The target was a Burkholderiaceae protein containing the C-terminal domain of the DNA-directed RNA polymerase alpha subunit. Its site comprised several helices and adjoining loops, with both charged and nonpolar side chains. The binder was an antibody Fv, with residues numbered sequentially along each chain.

Target sequence: MRIVIETTGELADLARARNAIDAMLAPRAVRVESPESIKARGVSTLALSPRTFNLLAQSEVLSVADLCRRTRADLLRIPNFGRGALNEVTAALAARGLCLASGTGGRDE

Starting heavy and light chains: VH: QVQLVETGGGLVQPGGSLRLSCEASEIILSTYIMTWVRQAPGKGLEWVSLIRRREPPDLSDSLKGRFTVSRDNSKNTMNLEMNSLRAGDTAVYYCARFRVFIGLINDVWGQGTTVTVSS VL: AIQLTQSPSSLSASVGDRVTITCQATHDLDEDLNWYQQKPGKAPKLLIYDASNLQTGVPSRFSGSGFGTTFTFTISSLQPEDIATYFCHQFYDNREIFGPGTKVEIK

Predicted structure:
Amino acid sequence: MRIVIETTGELADLARARNAIDAMLAPRAVRVESPESIKARGVSTLALSPRTFNLLAQSEVLSVADLCRRTRADLLRIPNFGRGALNEVTAALAARGLCLASGTGGRDE
Amino acid sequence: QVQLVETGGGLVQPGGSLRLSCEASEIILSTYIMTWVRQAPGKGLEWVSLIRRREPPDLSDSLKGRFTVSRDNSKNTMNLEMNSLRAGDTAVYYCARFRVFIGLINDVWGQGTTVTVSS
Amino acid sequence: AIQLTQSPSSLSASVGDRVTITCQATHDLDEDLNWYQQKPGKAPKLLIYDASNLQTGVPSRFSGSGFGTTFTFTISSLQPEDIATYFCHQFYDNREIFGPGTKVEIK
Repeated sequence: MRIVIETTGELADLARARNAIDAMLAPRAVRVESPESIKARGVSTLALSPRTFNLLAQSEVLSVADLCRRTRADLLRIPNFGRGALNEVTAALAARGLCLASGTGGRDE
Repeated sequence: QVQLVETGGGLVQPGGSLRLSCEASEIILSTYIMTWVRQAPGKGLEWVSLIRRREPPDLSDSLKGRFTVSRDNSKNTMNLEMNSLRAGDTAVYYCARFRVFIGLINDVWGQGTTVTVSS
Repeated sequence: AIQLTQSPSSLSASVGDRVTITCQATHDLDEDLNWYQQKPGKAPKLLIYDASNLQTGVPSRFSGSGFGTTFTFTISSLQPEDIATYFCHQFYDNREIFGPGTKVEIK
């Protein structure tokens, strides 16, 4: 989501800009959501760049639940998925009280 | 221009079986996630299955155990195996390409194949 | 289980009229609500994805909006070729869910 706010710098304009931002944030701030409800949503509902979203979707990580079942190592095996994309995912999950799976990613090691 | 063509529909008795196929032009189906959707006469759209590339497919809970999906990469097709058919399975069956770059949506649809389950 | 509802179930309007259809979800979808058009005897066609984005080649008279559980779809000036059933759609719990549809006819 991109927000463009144009003001004259007057106090009333600045208050209007703040109110617009507060209105955009308020629905998310007042929503009571269970981890299960969030996990059921598509990964498109996370605050991810189009590039990171596309990398996840290409690896069939479609829901937030799919993402939560992956380890850091699993994600880093995705072609072109680097530390920047990993940081985006980690931050987006943490914003919802979630995290990636821990462990070895299913190898017998 | 991408085209999807469903085949294998027909008239079948309750308890019978049918195998539907979806064939594509101009794309390699194994590189895409695909969907089966059905529509009973005069009714809305009902999702049947999401057919993944490498992960196990997702099927509608009410259809698990009777319907299965598969791909045949040598023929560039995907299939819907329907068993223990009931009158409620009468519908037009569409295959569709599931896209992920512009959202989680179906961007290309076939024209459908009709399955009629009648005693 | 998640459900989508649509209102109205059908409508009849004149060419040039503004038409509005509402989709309600039982679960919060953020912006993950899409709209499909199905003309009689044809396969569905994607019009709008993620609440408000027009698919390539879709006329600008079609628009969508909404967030959370309530979404609207609008045809600003109804044309004869817009006779169809319109479905809202979402991806949730690793499945695709469709609304029951709204049938649009010309008076």

All structures and binding outcomes here are predictions, with no experimental measurements behind them.

## Trial 1: heavy 33 and 52, light 92

The edits were I to P at heavy position 33, R to H at heavy 52 and Y to R at light 92. The starting design had no reliable pose from which to read contacts. With these edits, predicted affinity fell. The variant could not be placed either, leaving the decline unexplained.

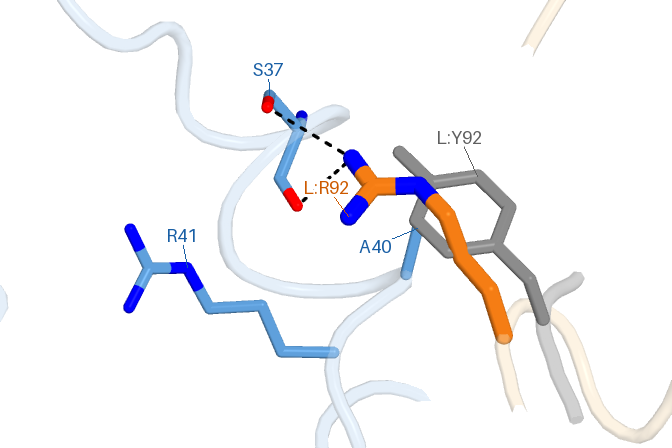
Y to R at light 92 is shown near target S37, A40 and R41, with the old side chain gray, the new orange and target residues blue. These views use one predicted model apiece and draw its polar contacts as dashes; the text follows the consensus of the predictions, so the two can differ.

## Trial 2: heavy 33, light 93 and 94

The starting design, still the current lead, received I to F at heavy position 33, D to V at light 93 and N to S at light 94. The outcome was a predicted loss of binding. Again, no dependable structure offered a reason.

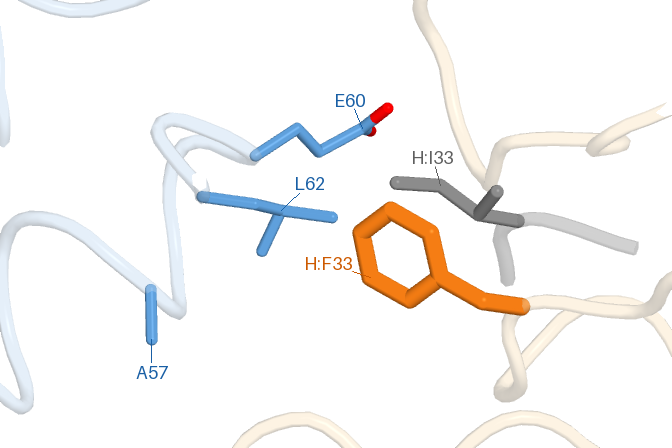
I to F at heavy 33 is shown near target A57, E60 and L62.

## Trial 3: heavy 100 and 103, light 29 and 31

This trial combined V to P at heavy position 100, G to N at heavy 103, L to I at light 29 and E to H at light 31, whose earlier contacts were unknown. The variant showed improved predicted binding and became the current lead.

A credible pose emerged, with heavy P100 against target A57 and L62, and heavy N103 hydrogen-bonded to target S44. Light I29 only grazed the target, and light H31 made no consistent contact. Adding proline and removing glycine may have stiffened CDR-H3 in a useful shape, although no edit was isolated.

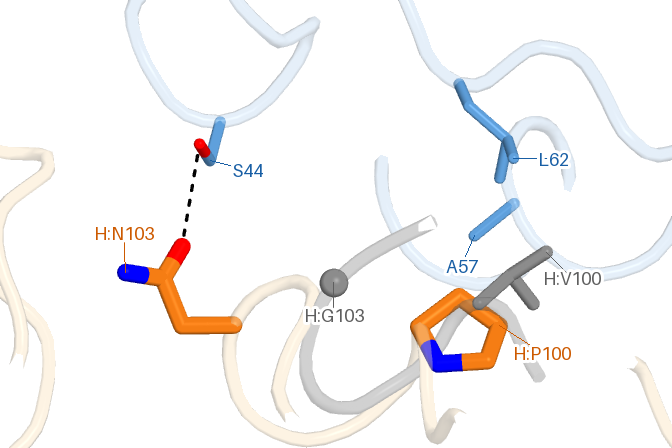
V to P at heavy 100 and G to N at heavy 103 appear with target S44, A57 and L62.

## Trial 4: heavy 52 and 101, light 91

R to E at heavy position 52 replaced an arginine that formed a salt bridge with target D66 and hydrogen-bonded to the target E60 backbone. F to K at heavy 101 replaced a ring against target N54 and Q58, and F to L at light 91 one against target G42, L62 and S63.

Predicted recognition was far poorer, and no reliable pose remained. Glutamate facing target D66 probably turned attraction into repulsion, though the other edits may have contributed.

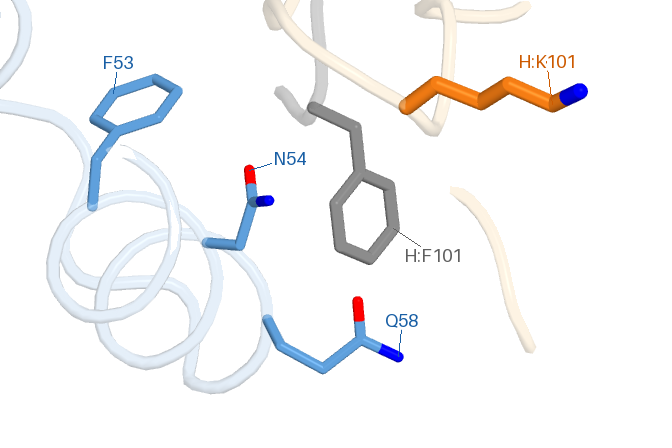
F to K at heavy 101 is overlaid on the earlier pose near target F53, N54 and Q58.

## Trial 5: heavy 52, light 28, 91 and 93

R to Y at heavy position 52 and F to Y at light 91 revisited two of those contacts. D to Y at light 28 changed a residue touching target E33 and R41, and D to N at light 93 one sharing a backbone hydrogen bond with target A40.

The set was a large predicted loss for binding, with no trustworthy pose. Tyrosine at heavy 52 could not supply the salt bridge, one plausible cause among several.

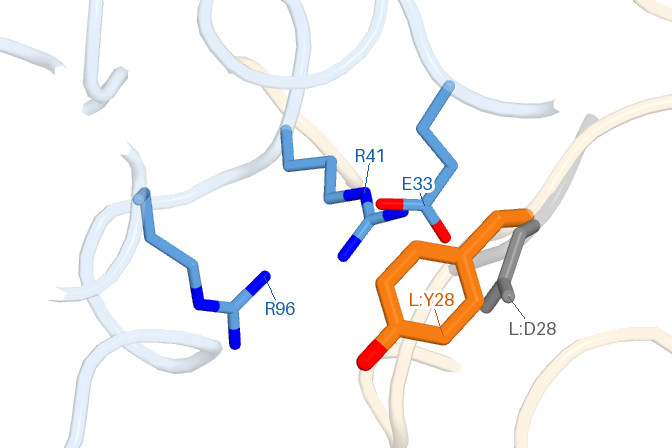
D to Y at light 28 is overlaid on the earlier pose near target E33, R41 and R96.

## Trial 6: heavy 32, 33 and 104

The heavy chain received Y to N at position 32, I to V at 33 and L to N at 104. Heavy Y32 had no stable contact, heavy I33 lay against target E60 and L62, and heavy L104 against target G42 and L62. The edits greatly strengthened predicted binding and were carried forward.

Heavy N104 hydrogen-bonded to the target L62 backbone, heavy V33 still touched target E60, and heavy N32 stayed unengaged. Heavy R52 and F101 gained packing, while heavy R54 and E55 released target E60. The new hydrogen bond may have anchored CDR-H3, but its share of the gain was unresolved.

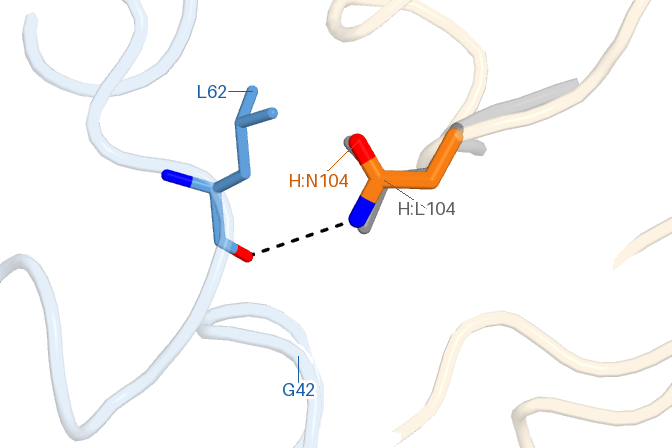
L to N at heavy 104 appears with target G42 and L62, the old binder overlaid on the new pose.

## Trial 7: heavy 52, light 32 and 94

R to H at heavy position 52 altered the partner of target E60, L62 and D66. It came with D to S at light 32, which had hydrogen-bonded to target G42 and S44, and N to D at light 94, which had hydrogen-bonded to target S63 and D66.

With these edits, predicted affinity fell sharply, and the pose became uncertain. Removing a positive charge and adding a negative one probably suited target D66 poorly.

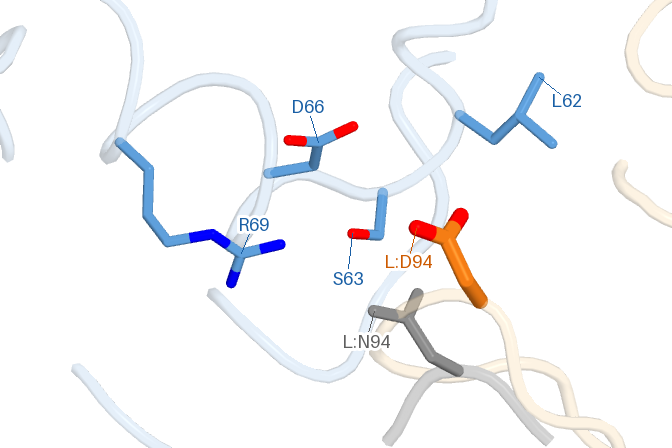
N to D at light 94 is shown near target L62, S63, D66 and R69.

## Trial 8: light 28, 30 and 50

The light chain received D to Y at position 28, D to N at 30 and D to P at 50. These aspartates had, respectively, paired with target R31 and R41, paired with target R28, and hydrogen-bonded to target N19.

The outcome was a large loss of predicted binding. Light Y28 touched target V30 and kept its backbone bond to target R41, but the salt bridges and the target N19 bond disappeared. Neutral residues apparently matched this arginine-rich surface less well.

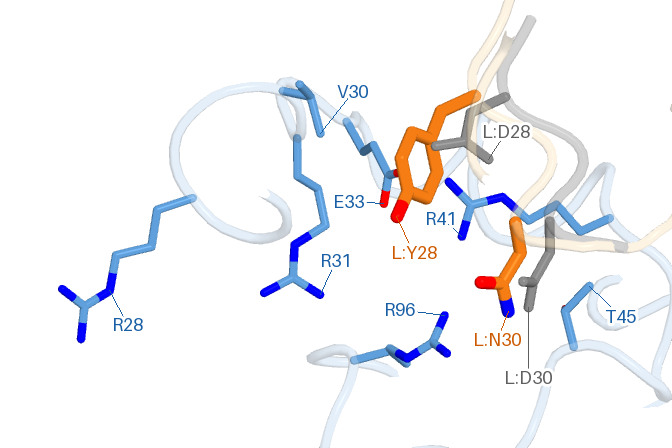
D to Y at light 28 and D to N at light 30 appear with target residues including R28, V30, R31 and R41.

## Trial 9: heavy 55 and 98, light 91

The edits were E to K at heavy position 55, which had grazed target R70, and F to L at both heavy 98 and light 91, which had rested on target L62. The variant showed improved predicted binding and became the current lead.

Both leucines still met target L62, and heavy L50 joined them, suggesting that smaller side chains fitted around it better. However, heavy K55 and R52 now lay near the like-charged target R70, and light D32 and Y92 lost hydrogen bonds, so the contacts explained the gain only partly.

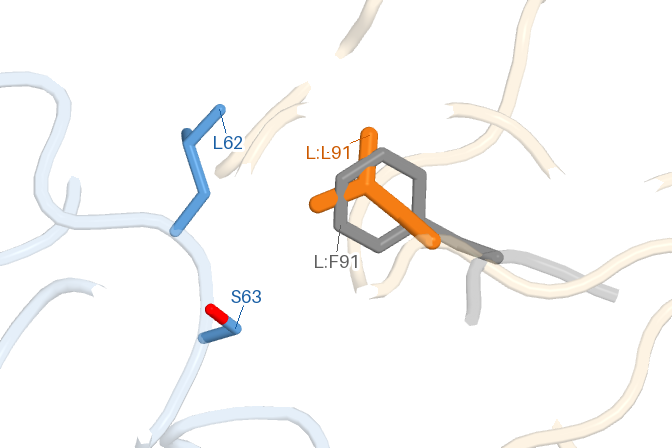
F to L at light 91 is shown beside target L62 and S63.

## Trial 10: heavy 101, light 29 and 52

F to Y at heavy position 101 changed the ring against target N54, A57 and Q58. I to L at light 29 altered a contact with target A40, and S to T at light 52 a hydrogen-bond partner of target R18.

Predicted recognition was poorer. Heavy Y101 retained its contacts, whereas both light residues now merely brushed the target, making them the likelier cause.

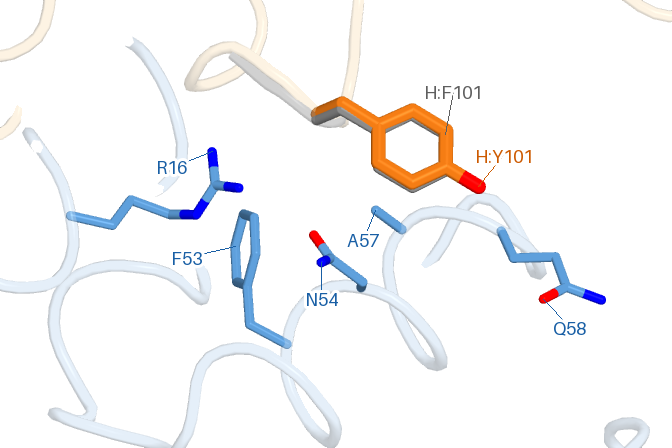
F to Y at heavy 101 appears with target R16, F53, N54, A57 and Q58.

## Trial 11: heavy 56 and 103, light 28

P to R at heavy position 56 changed a residue without lasting contacts. N to S at heavy 103 shortened the partner of target S44, and D to E at light 28 lengthened that of target R31 and R41.

The combination was a large predicted loss for binding. Heavy R56 remained unengaged, and the target S44 hydrogen bond and R41 salt bridge vanished, although light D30 and H31 gained contacts. Side-chain length seemed to matter even where polarity or charge was conserved.

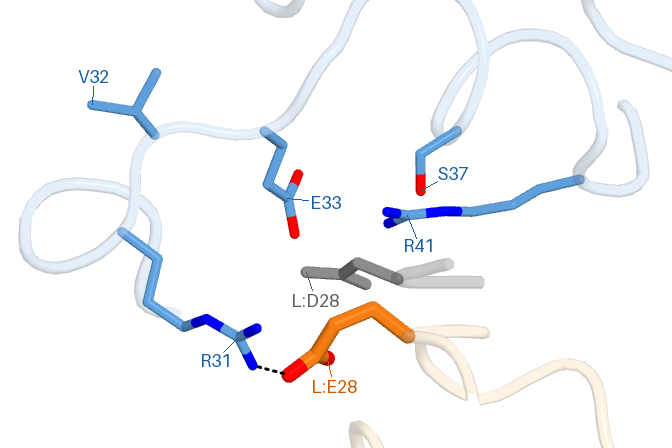
D to E at light 28 appears with target residues including R31, E33 and R41.

## Trial 12: heavy 32 and 100, light 94

P to V at heavy position 100 restored the original residue beside target A57 and L62. N to S at both heavy 32 and light 94 changed residues that only skimmed the target. The edits greatly weakened predicted binding, and no convincing pose remained. Losing proline's constraint on CDR-H3 was a plausible reason.

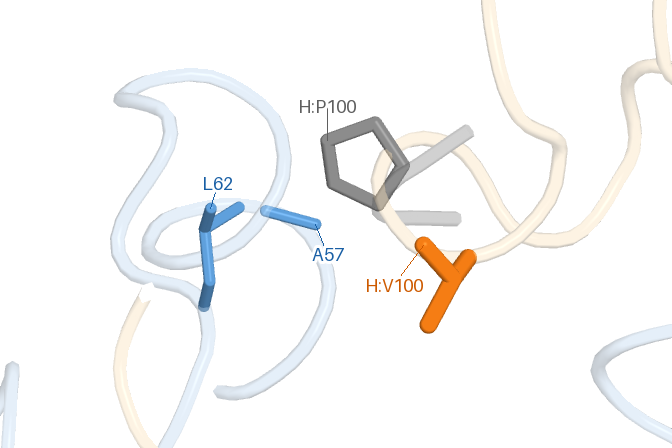
P to V at heavy 100 is overlaid on the earlier pose near target A57 and L62.

## Trial 13: heavy 100, light 29, 91 and 94

P to V at heavy position 100 and N to S at light 94 recurred, with I to L at light 29, beside target A40, and L to F at light 91, beside target L62. With these edits, predicted affinity fell steeply.

Heavy V100 and light F91 kept their partners, but heavy L50 and L98 lost target L62, suggesting looser packing around it. Serine at light 94 accompanied both proline reversions, so their effects could not be separated.

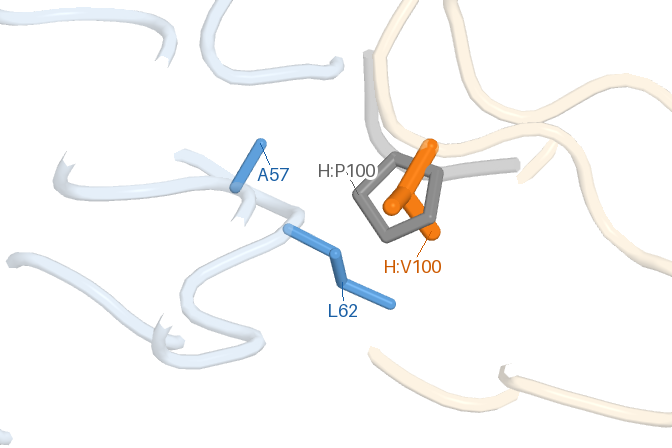
P to V at heavy 100 is shown beside target A57 and L62.

## Trial 14: heavy 56 and 98, light 91 and 92

L to G at heavy position 98 and L to S at light 91 changed neighbors of target L62. They came with P to V at the unengaged heavy 56 and Y to W at light 92, which had touched target K39 and A40.

The outcome was a large loss of predicted binding, without a reliable pose. Glycine and serine probably left target L62 poorly covered.

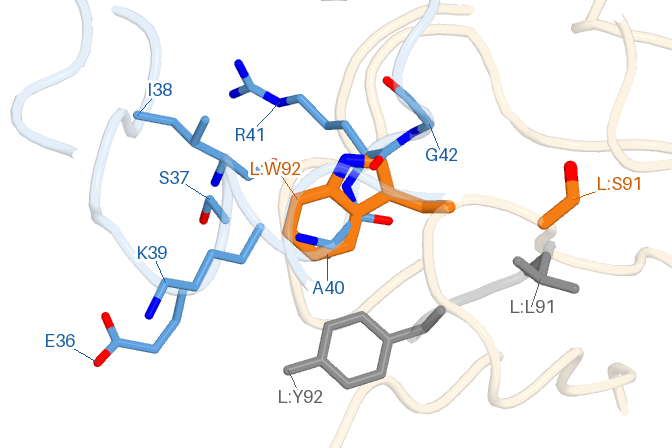
Y to W at light 92 and L to S at light 91 are overlaid on the earlier pose near target E36 through G42.

## Trial 15: light 32, 52, 91 and 92

The light chain received D to Q at position 32, S to Y at 52, L to N at 91 and Y to F at 92. The first two positions had hydrogen-bonded to target G42 and R18, the third touched target L62, and the fourth target K39 and A40.

Predicted recognition was far poorer, and the binder could not be placed confidently. Disrupted hydrogen bonds and a polar residue against target L62 may both have contributed.

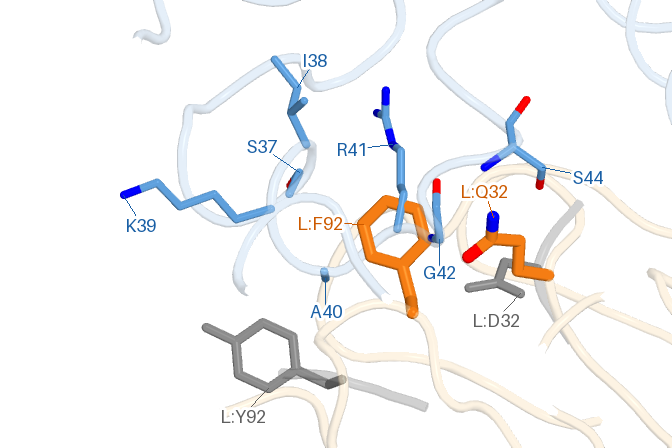
Y to F at light 92 and D to Q at light 32 are overlaid on the earlier pose near target residues including K39, A40, G42 and S44.

## What the predictions favored

The best design came from trial 9. Its predicted binding was far better than the start's, with moderate confidence in the interface.

Final heavy and light chains: VH: QVQLVETGGGLVQPGGSLRLSCEASEIILSTNVMTWVRQAPGKGLEWVSLIRRRKPPDLSDSLKGRFTVSRDNSKNTMNLEMNSLRAGDTAVYYCARLRPFINNINDVWGQGTTVTVSS VL: AIQLTQSPSSLSASVGDRVTITCQATHDIDHDLNWYQQKPGKAPKLLIYDASNLQTGVPSRFSGSGFGTTFTFTISSLQPEDIATYFCHQLYDNREIFGPGTKVEIK

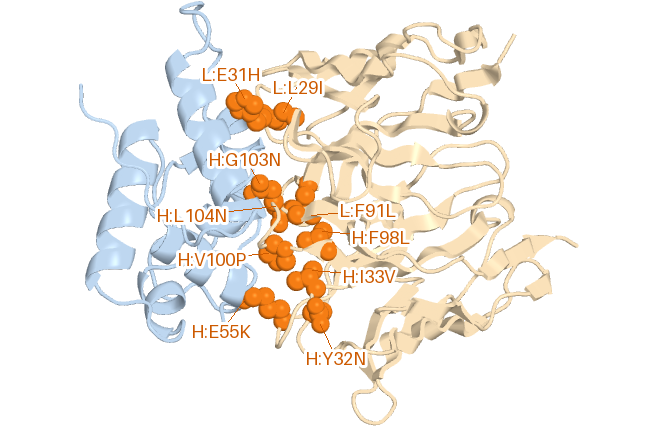
The final complex is shown with the target pale blue, the binder pale orange and side chains differing from the start as orange spheres.

Because edits came in groups, individual preferences remained inferences. The predictions favored an aliphatic enclosure for target L62, formed by leucines at heavy 50, heavy 98 and light 91 with proline at heavy 100. Nearby, they favored an aromatic ring at heavy 101 and asparagines at heavy 103 and 104, bonding to target S44 and the L62 backbone.

Complementary charges flanked this core. Arginines at heavy 52 and 53 met target D66 and E60, while aspartates at light 28 and 30 met the patch around target R31 and R41. Short polar residues at light 32, 50 and 52 added hydrogen bonds. The predictions argued against replacing heavy R52 or P100, neutralizing those aspartates, changing side-chain length at light 28 or heavy 103, and putting glycine or small polar residues in place of the leucines around target L62.